Nanobody variants against a DUF4129 domain-containing protein

The nanobody covered a helical surface on a DUF4129 domain-containing protein from Micrococcales, a patch of small and nonpolar residues with a few polar and charged ones among them. All structures and binding effects described here were predicted, and none was measured.

Target sequence: MPAPLPEAVADELTRLVRRWQALPLDQALSFSAPVRALAQQYAAARHPGIPLPDLGPAVLPDQLTVVLYDALAAGDVTPAAAHADLVGLRRTLSARPNAGSRPVE

Starting nanobody: EVQLLESGGGEVQPGGSLRLSCAASGFTVSRAAMSWYRQAPGKQREWVSTINILGSTYYAESVKGRFTISRDNAKNTLYLQMSSLRAEDTAVYYCAKSSSSYPAEPDSPELVDYWGQGTLVTVKP

This is the structural model for those sequences.
């Protein structure tokens, strides 16, 4: 059996998944980008240059869970950083970003 | 080894502009949340701005509309474009790398794993 996630991370992941499942489809689609970007970041540490498959919003929370688990097990992210990331995602799902949060390069 | 090297500070008249740079090595700036903090003489360090891995930007209310955080991934460099500078902007400005990619609170100094040495900005009275 794989080791369980740290409790704070697991609790926050559960809250995120429940919030995601409660979204109407159009909102889940519009909020997929931030969830996918974080999942891609966790996956990239072990699989650089390999895109996360786009399997739609219904599968995305499972994809995030798998890549987060692997990244924590490998030490690629700390539990504190992962917790902060998941809280950030959940807040994004609870409210739209303000005008000052638009991506800037 | 992670290093952050700030530059671009100096003296400027009120209403003037400066661009601060933070050259990073040992990691890719687009793969971390990056921030600017400042510390005026005799004051506690104050959060200024953050950019996360999605390119979303956040600003302290005191600088909103006047400062712009950005990054140049080809140069692995974080920037702070400051305009309409005021006397109260006088401070040492610090570049900071977060251990988090997408922090819930953009002002999260407890998650900062590397700080720069700082660059001094003086806005003349």
């Amino acid at each position: 059996m794989p080791a369980p996630l740290p409790e704070a991370v697991a609790d926050e992941l559960t809250r995120l998944v429940r919030r995601w499942q409660a979204l109407p489809l159009d909102q889940a689609l519009s909020f997929s980008a931030p969830v996918r970007a974080l999942a891609q970041q966790y996956a990239a540490a072990r699989h650089p240059g390999i895109p996360l498959p786009d399997l739609g919003p219904a599968v995305l929370p499972d994809q995030l869970t798998v890549v987060l688990y692997d990244a924590l097990a490998a030490g690629d992210v700390t539990p504190a950083a992962a917790h902060a990331d998941l809280v950030g995602l959940r807040r994004t799902l609870s409210a739209r970003p303000n005008a000052g949060s638009r991506p800037v390069e | 080894e992670v290093q952050l090297l700030e530059s671009g500070g100096g003296e400027v008249q009120p209403g003037g502009s400066l661009r601060l740079s933070c050259a990073a090595s040992g990691f890719t700036v687009s793969r971390a949340a990056m921030s600017w903090y400042r510390q005026a003489p005799g004051k506690q360090r104050e959060w200024v701005s953050t950019i996360n891995i999605l390119g979303s930007t956040y600003y302290a209310e005191s600088v909103k509309g006047r400062f712009t955080i950005s990054r140049d991934n080809a140069k692995n460099t974080l920037y702070l474009q400051m305009s309409s500078l005021r006397a109260e902007d006088t401070a040492v400005y610090y570049c900071a790398k977060s251990s988090s990619s997408y922090p819930a609170e953009p002002d999260s100094p407890e998650l900062v794993d590397y700080w720069g040495q700082g660059t001094l900005v003086t806005v003349k009275p």

Residues are numbered sequentially along each chain, not by an antibody scheme. Each candidate was made from the best design so far, called the template, and compared with it.

1. The first candidate carried Y102E in CDR3. The binder's Tyr102 lay against the target's Gly88 and Leu89, with hydrogen bonds to Thr92 and, through its backbone, to Asp85. The candidate ranked far lower. No reliable pose emerged, plausibly because a charged group made a poor substitute for a ring on this largely nonpolar patch.

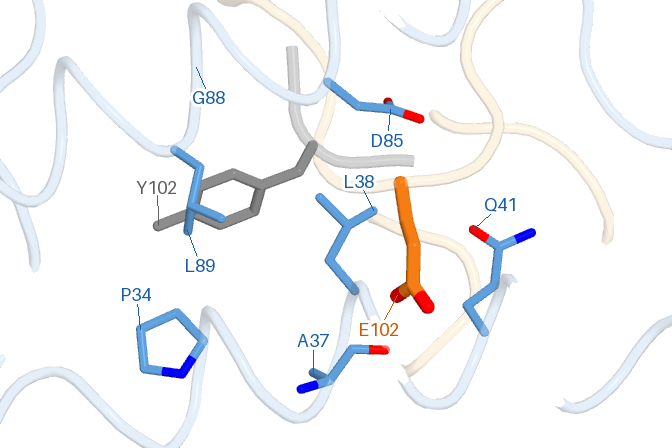
Y102E near target residues including Asp85, Gly88 and Leu89, with the old side chain gray, the new one orange and the target's residues blue. Dashes in these pictures mark polar contacts in a single prediction; the discussion ignores those that don't recur across predictions.

2. Y102N replaced the same ring, over the target's Gly88 and Leu89, with a small neutral amide. This edit was expected to hurt, and the binder's placement was uncertain. Since asparagine carries no charge, losing the tyrosine's bulk and reach probably mattered in itself.

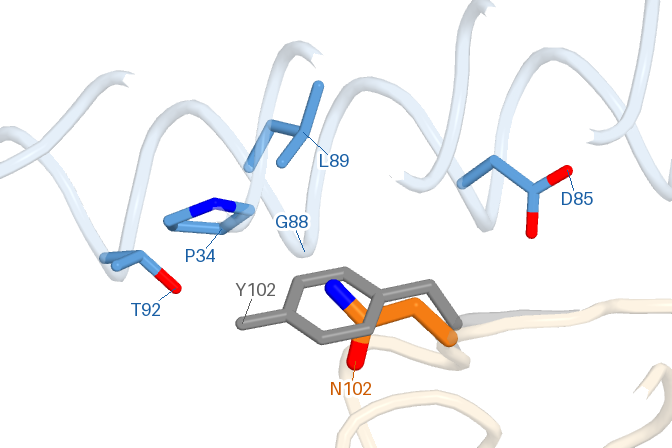
Y102N with the target's Pro34, Asp85, Gly88, Leu89 and Thr92.

3. A104D changed a CDR3 alanine that touched the target's Val87 and made backbone hydrogen bonds to Ala84 and Arg91. It ranked lower, with no dependable pose. Even with Arg91 nearby, a carboxylate may have been costly to bury beside Val87.

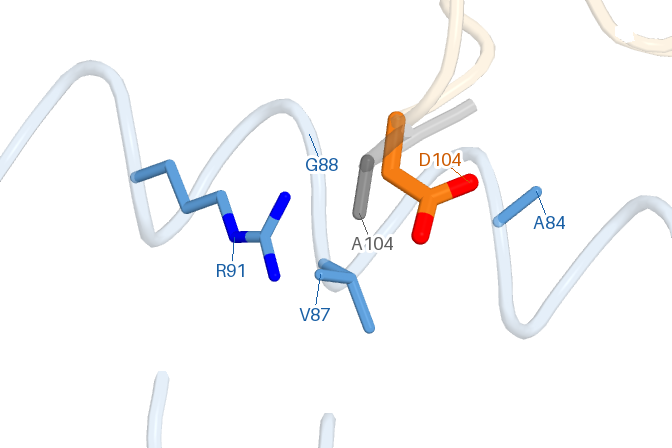
A104D beside the target's Ala84, Val87, Gly88 and Arg91.

4. In CDR3, Ser100 rested on the target's Ala81 and hydrogen-bonded to Asp85. Its replacement in S100W was expected to hurt badly. The complex could not be modelled with confidence; the indole was probably too large for the site and could not stand in for the hydroxyl.

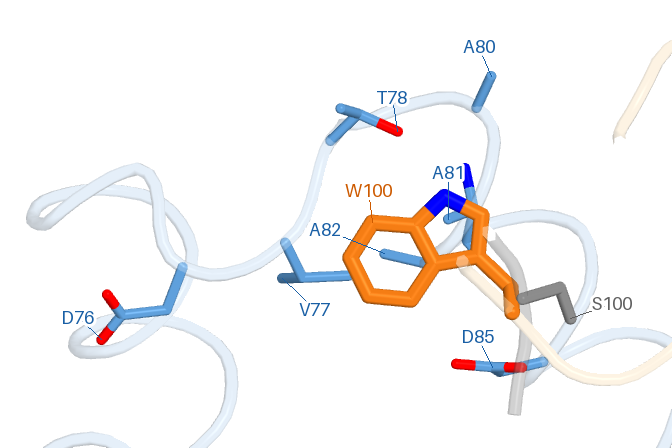
S100W laid onto the template's pose, near target residues including Ala80, Ala81 and Asp85.

5. S100N/Y102W altered both the serine bonded to the target's Asp85 and the tyrosine lying on Gly88 and Leu89. The pair ranked far lower and gave no trustworthy pose. Either larger side chain could have spoiled a close fit, and their effects could not be separated.

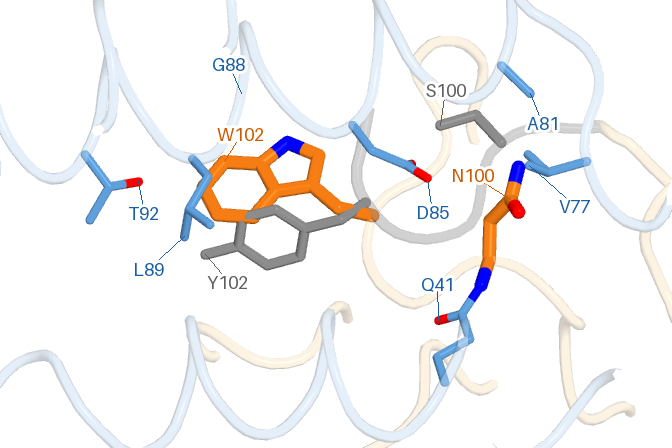
S100N/Y102W among target residues including Ala81, Asp85, Gly88 and Thr92.

6. I53L/A104V changed CDR2's Ile53, which touched the target's Gln41, along with the alanine on Val87. The ranking stayed about level, and the template was kept. Leu53 reached the target's Ala37 as well as Gln41, while Val104 stayed on Val87 without the alanine's backbone hydrogen bonds. Both edits may have been tolerated, or a gain may have offset a loss.

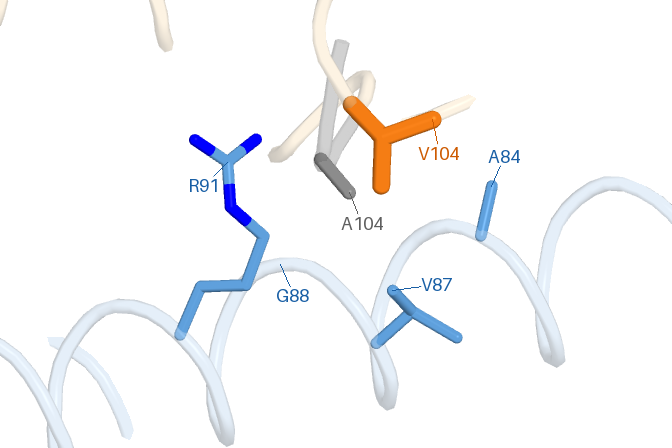
A104V with the target's Ala84, Val87, Gly88 and Arg91.

7. S101A removed the hydroxyl from a CDR3 serine whose backbone bonded to the target's Asp85. The candidate ranked far lower and could not be placed reliably. A backbone contact does not explain this, though the hydroxyl may have helped hold the loop in shape.

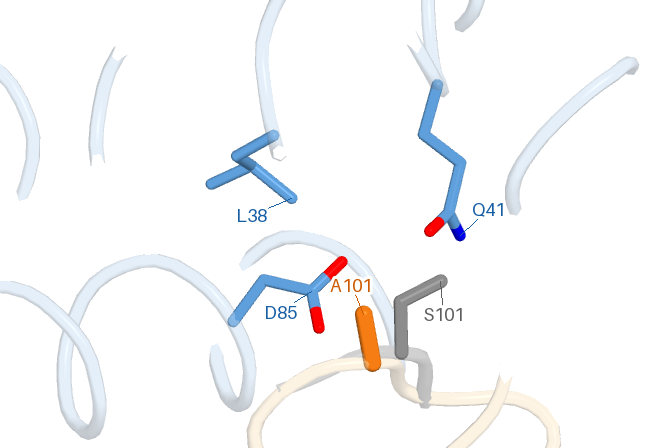
S101A near the target's Leu38, Gln41 and Asp85.

8. I51Y put a ring at a CDR2 position with no lasting target contact. It was expected to hurt, and the pose was uncertain. This residue usually points into a nanobody's core, so tyrosine may have disturbed the loop's support.

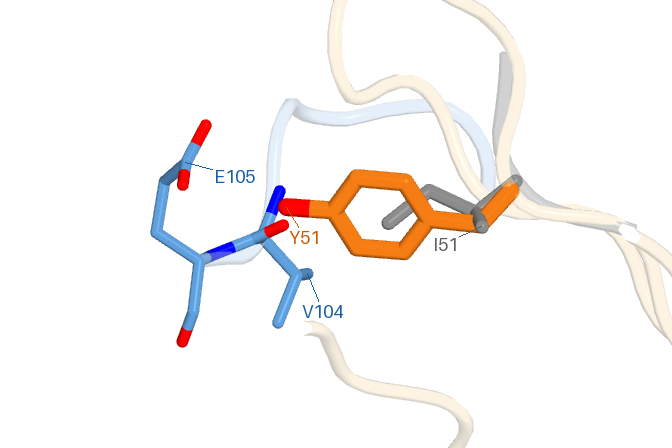
I51Y laid onto the template's pose, with the target's Val104 and Glu105.

9. Y58P replaced another CDR2 residue that made no consistent contact. It ranked about the same and was not carried forward. Pro58 also stayed off the target, although the binder's Ala104 gained packing against the target's Arg91. The interface apparently depended little on this side chain.

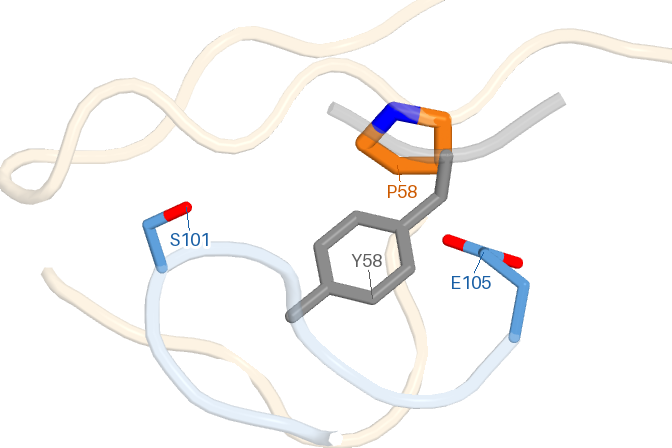
Y58P with the target's Ser101 and Glu105.

10. S99F enlarged a CDR3 serine that only grazed the target's Ala81. The candidate ranked lower, without a convincing pose. There may have been too little room for a ring at this point in the loop.

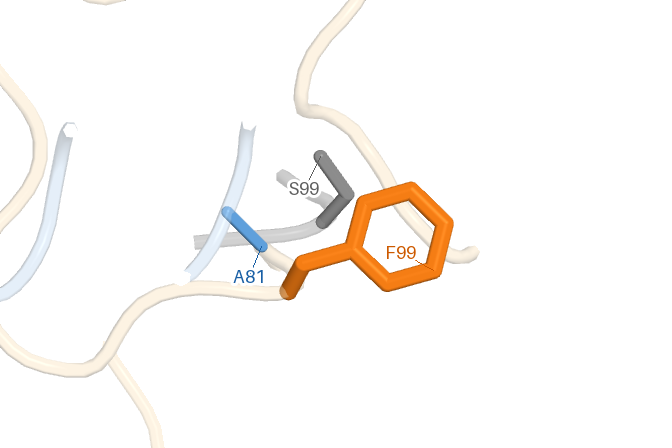
S99F beside the target's Ala81.

11. R31A/L54V shortened CDR1's Arg31, whose backbone bonded to the target's Gln41, and CDR2's Leu54, which sat on Pro34. This candidate ranked higher and became the template. Both contacts survived, and the binder's Tyr102 now also touched Pro34. Smaller side chains may have let the loops settle more closely, but neither edit could be credited alone.

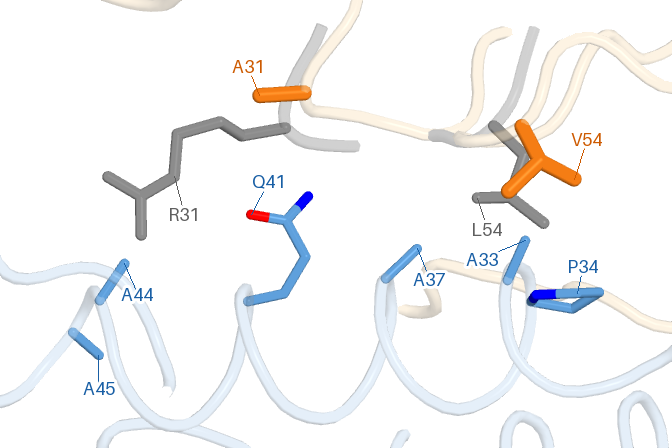
R31A/L54V near target residues including Pro34, Ala37 and Gln41.

12. E105D shortened a CDR3 glutamate that had begun in a salt bridge with the target's Arg91 but only brushed it in the current template. The edit was expected to help and was kept. Asp105 made no steady contact, and the pose shifted. The binder's Tyr102 gave up a bond to the target's Pro34 backbone and packing on Leu38, instead touching and hydrogen-bonding to Thr92, while Ala104 regained its backbone bond to the target's Ala84. The benefit was therefore probably indirect.

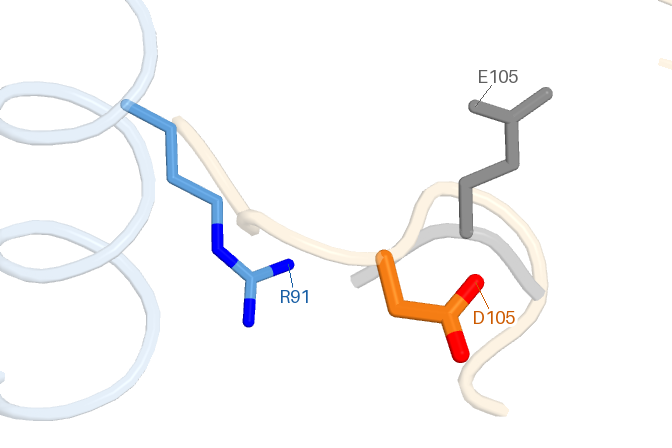
E105D with the target's Arg91.

13. S100I put a branched hydrocarbon in place of the serine that met the target's Ala81 and Asp85. It ranked far lower, and no pose was secure. As with tryptophan, added bulk and the missing hydroxyl were the likely causes.

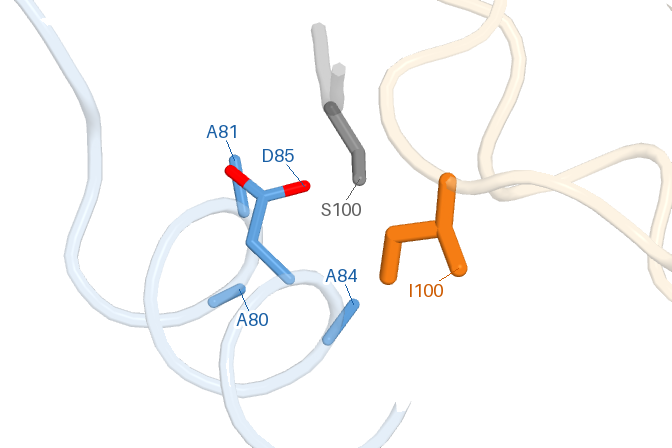
S100I laid onto the template's pose, with the target's Ala80, Ala81, Ala84 and Asp85.

14. A31S/A104P changed the alanine whose backbone bonded to the target's Gln41 and the one that bonded to Ala84 while touching Val87 and Arg91. Together the edits were expected to hurt greatly. Ser31 kept its bond. Pro104 touched Ala84, Val87 and Arg91 and bonded to Arg91, but had no amide hydrogen to offer Ala84. The pose shifted, taking the binder's Ser100 off Ala81 and moving Tyr102 from Thr92 toward Pro34 and Leu38. Val104 had lost the Ala84 bond without a net penalty, so this wider rearrangement seemed the likelier cause, though neither edit was tested alone.

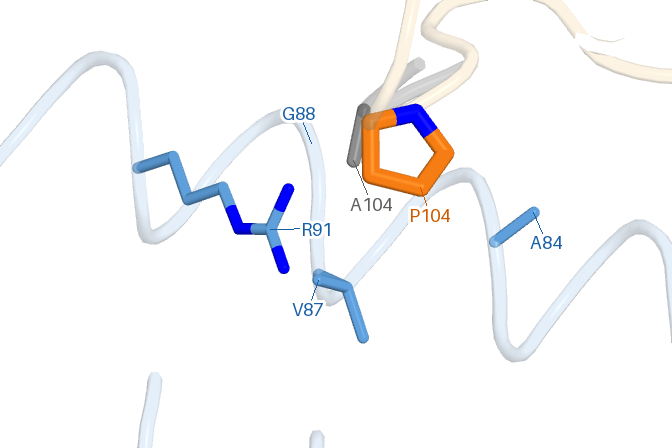
A104P against the target's Ala84, Val87, Gly88 and Arg91.

15. A32F added a ring at a CDR1 position that had no stable target contact. Ranking higher, the candidate became the template. Phe32 lay against the target's Gln41 and Tyr102 picked up Leu38, while the binder's Ala31 lost its bond to Gln41. The added packing presumably outweighed that loss.

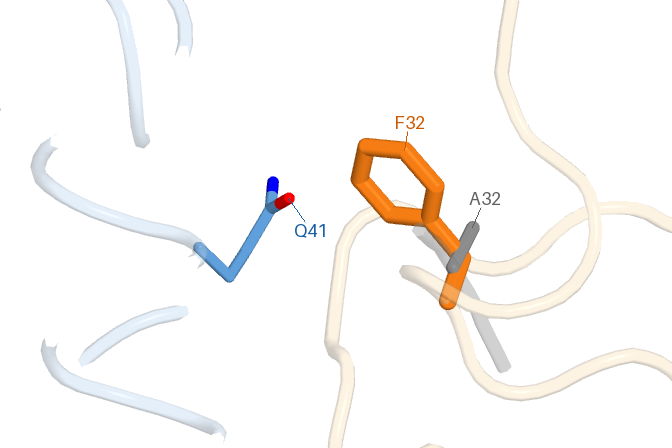
A32F beside the target's Gln41.

16. Y102F removed the hydroxyl from a tyrosine that now touched the target's Pro34, Leu38, Gly88, Leu89 and Thr92 and hydrogen-bonded to Thr92. The candidate ranked lower. Phe102 kept most of the packing and the backbone bond to Asp85, which it also touched, but lost the Thr92 bond and the Leu38 contact. The hydroxyl thus appeared to help anchor the ring.

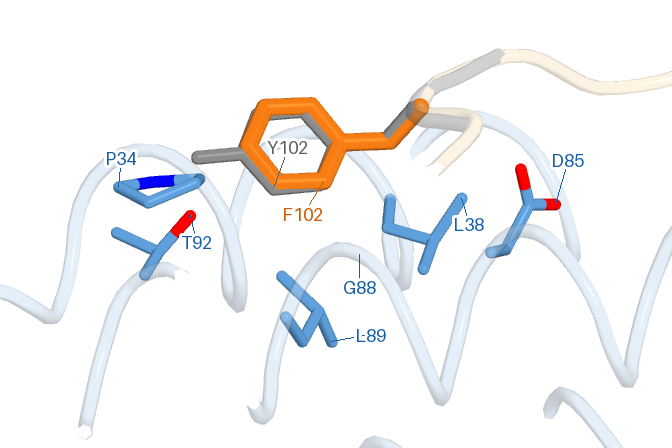
Y102F among the target's Pro34, Leu38, Asp85, Gly88, Leu89 and Thr92.

17. F32T/S99V replaced the ring on the target's Gln41 and the serine that skimmed Thr78 and Ala81. The pair was expected to hurt severely and yielded no reliable pose. Lost packing in CDR1, crowding in CDR3 or both could have been responsible.

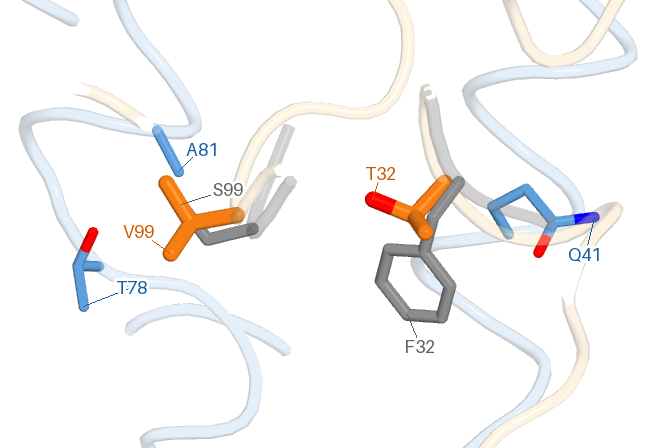
F32T/S99V with the target's Gln41, Thr78 and Ala81.

The best design overall was candidate 15, carrying R31A/A32F/L54V/E105D. It ranked far higher than the start, and its interface was predicted with confidence.

Final nanobody: EVQLLESGGGEVQPGGSLRLSCAASGFTVSAFAMSWYRQAPGKQREWVSTINIVGSTYYAESVKGRFTISRDNAKNTLYLQMSSLRAEDTAVYYCAKSSSSYPADPDSPELVDYWGQGTLVTVKP

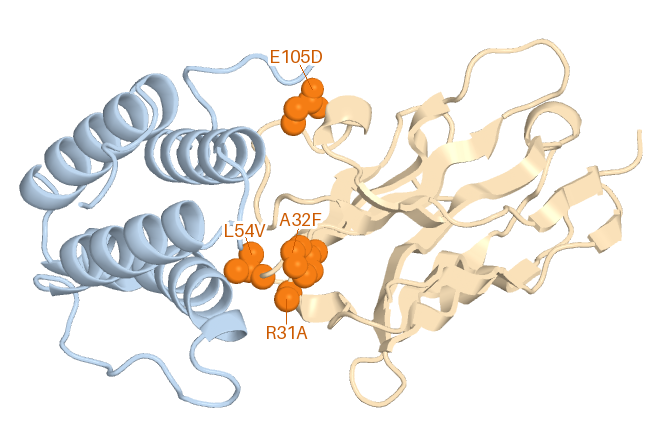
The whole final complex, with the target pale blue, the binder pale orange and the side chains that differ from the start as orange spheres.

The predictions favored an interface centered on the binder's CDR3. Ser100 and Ser101 hydrogen-bonded to the target's Asp85, and Tyr102 supplied both a ring for the patch around Gly88 and Leu89 and a hydroxyl for Thr92. Small, nonpolar Ala104 fitted against the target's Val87, and Leu111, never varied, covered Ala80. From the other loops, aromatic Phe32 and aliphatic Ile53 and Val54 covered the target's Gln41, Ala37 and Pro34. Shorter side chains were preferred at binder position 105 and, as a pair, at 31 and 54. The predictions disfavored larger residues at binder positions 51, 99 and 100, removal of the hydroxyl at 101 or 102, a nonaromatic polar residue at 102, and aspartate or possibly proline at 104.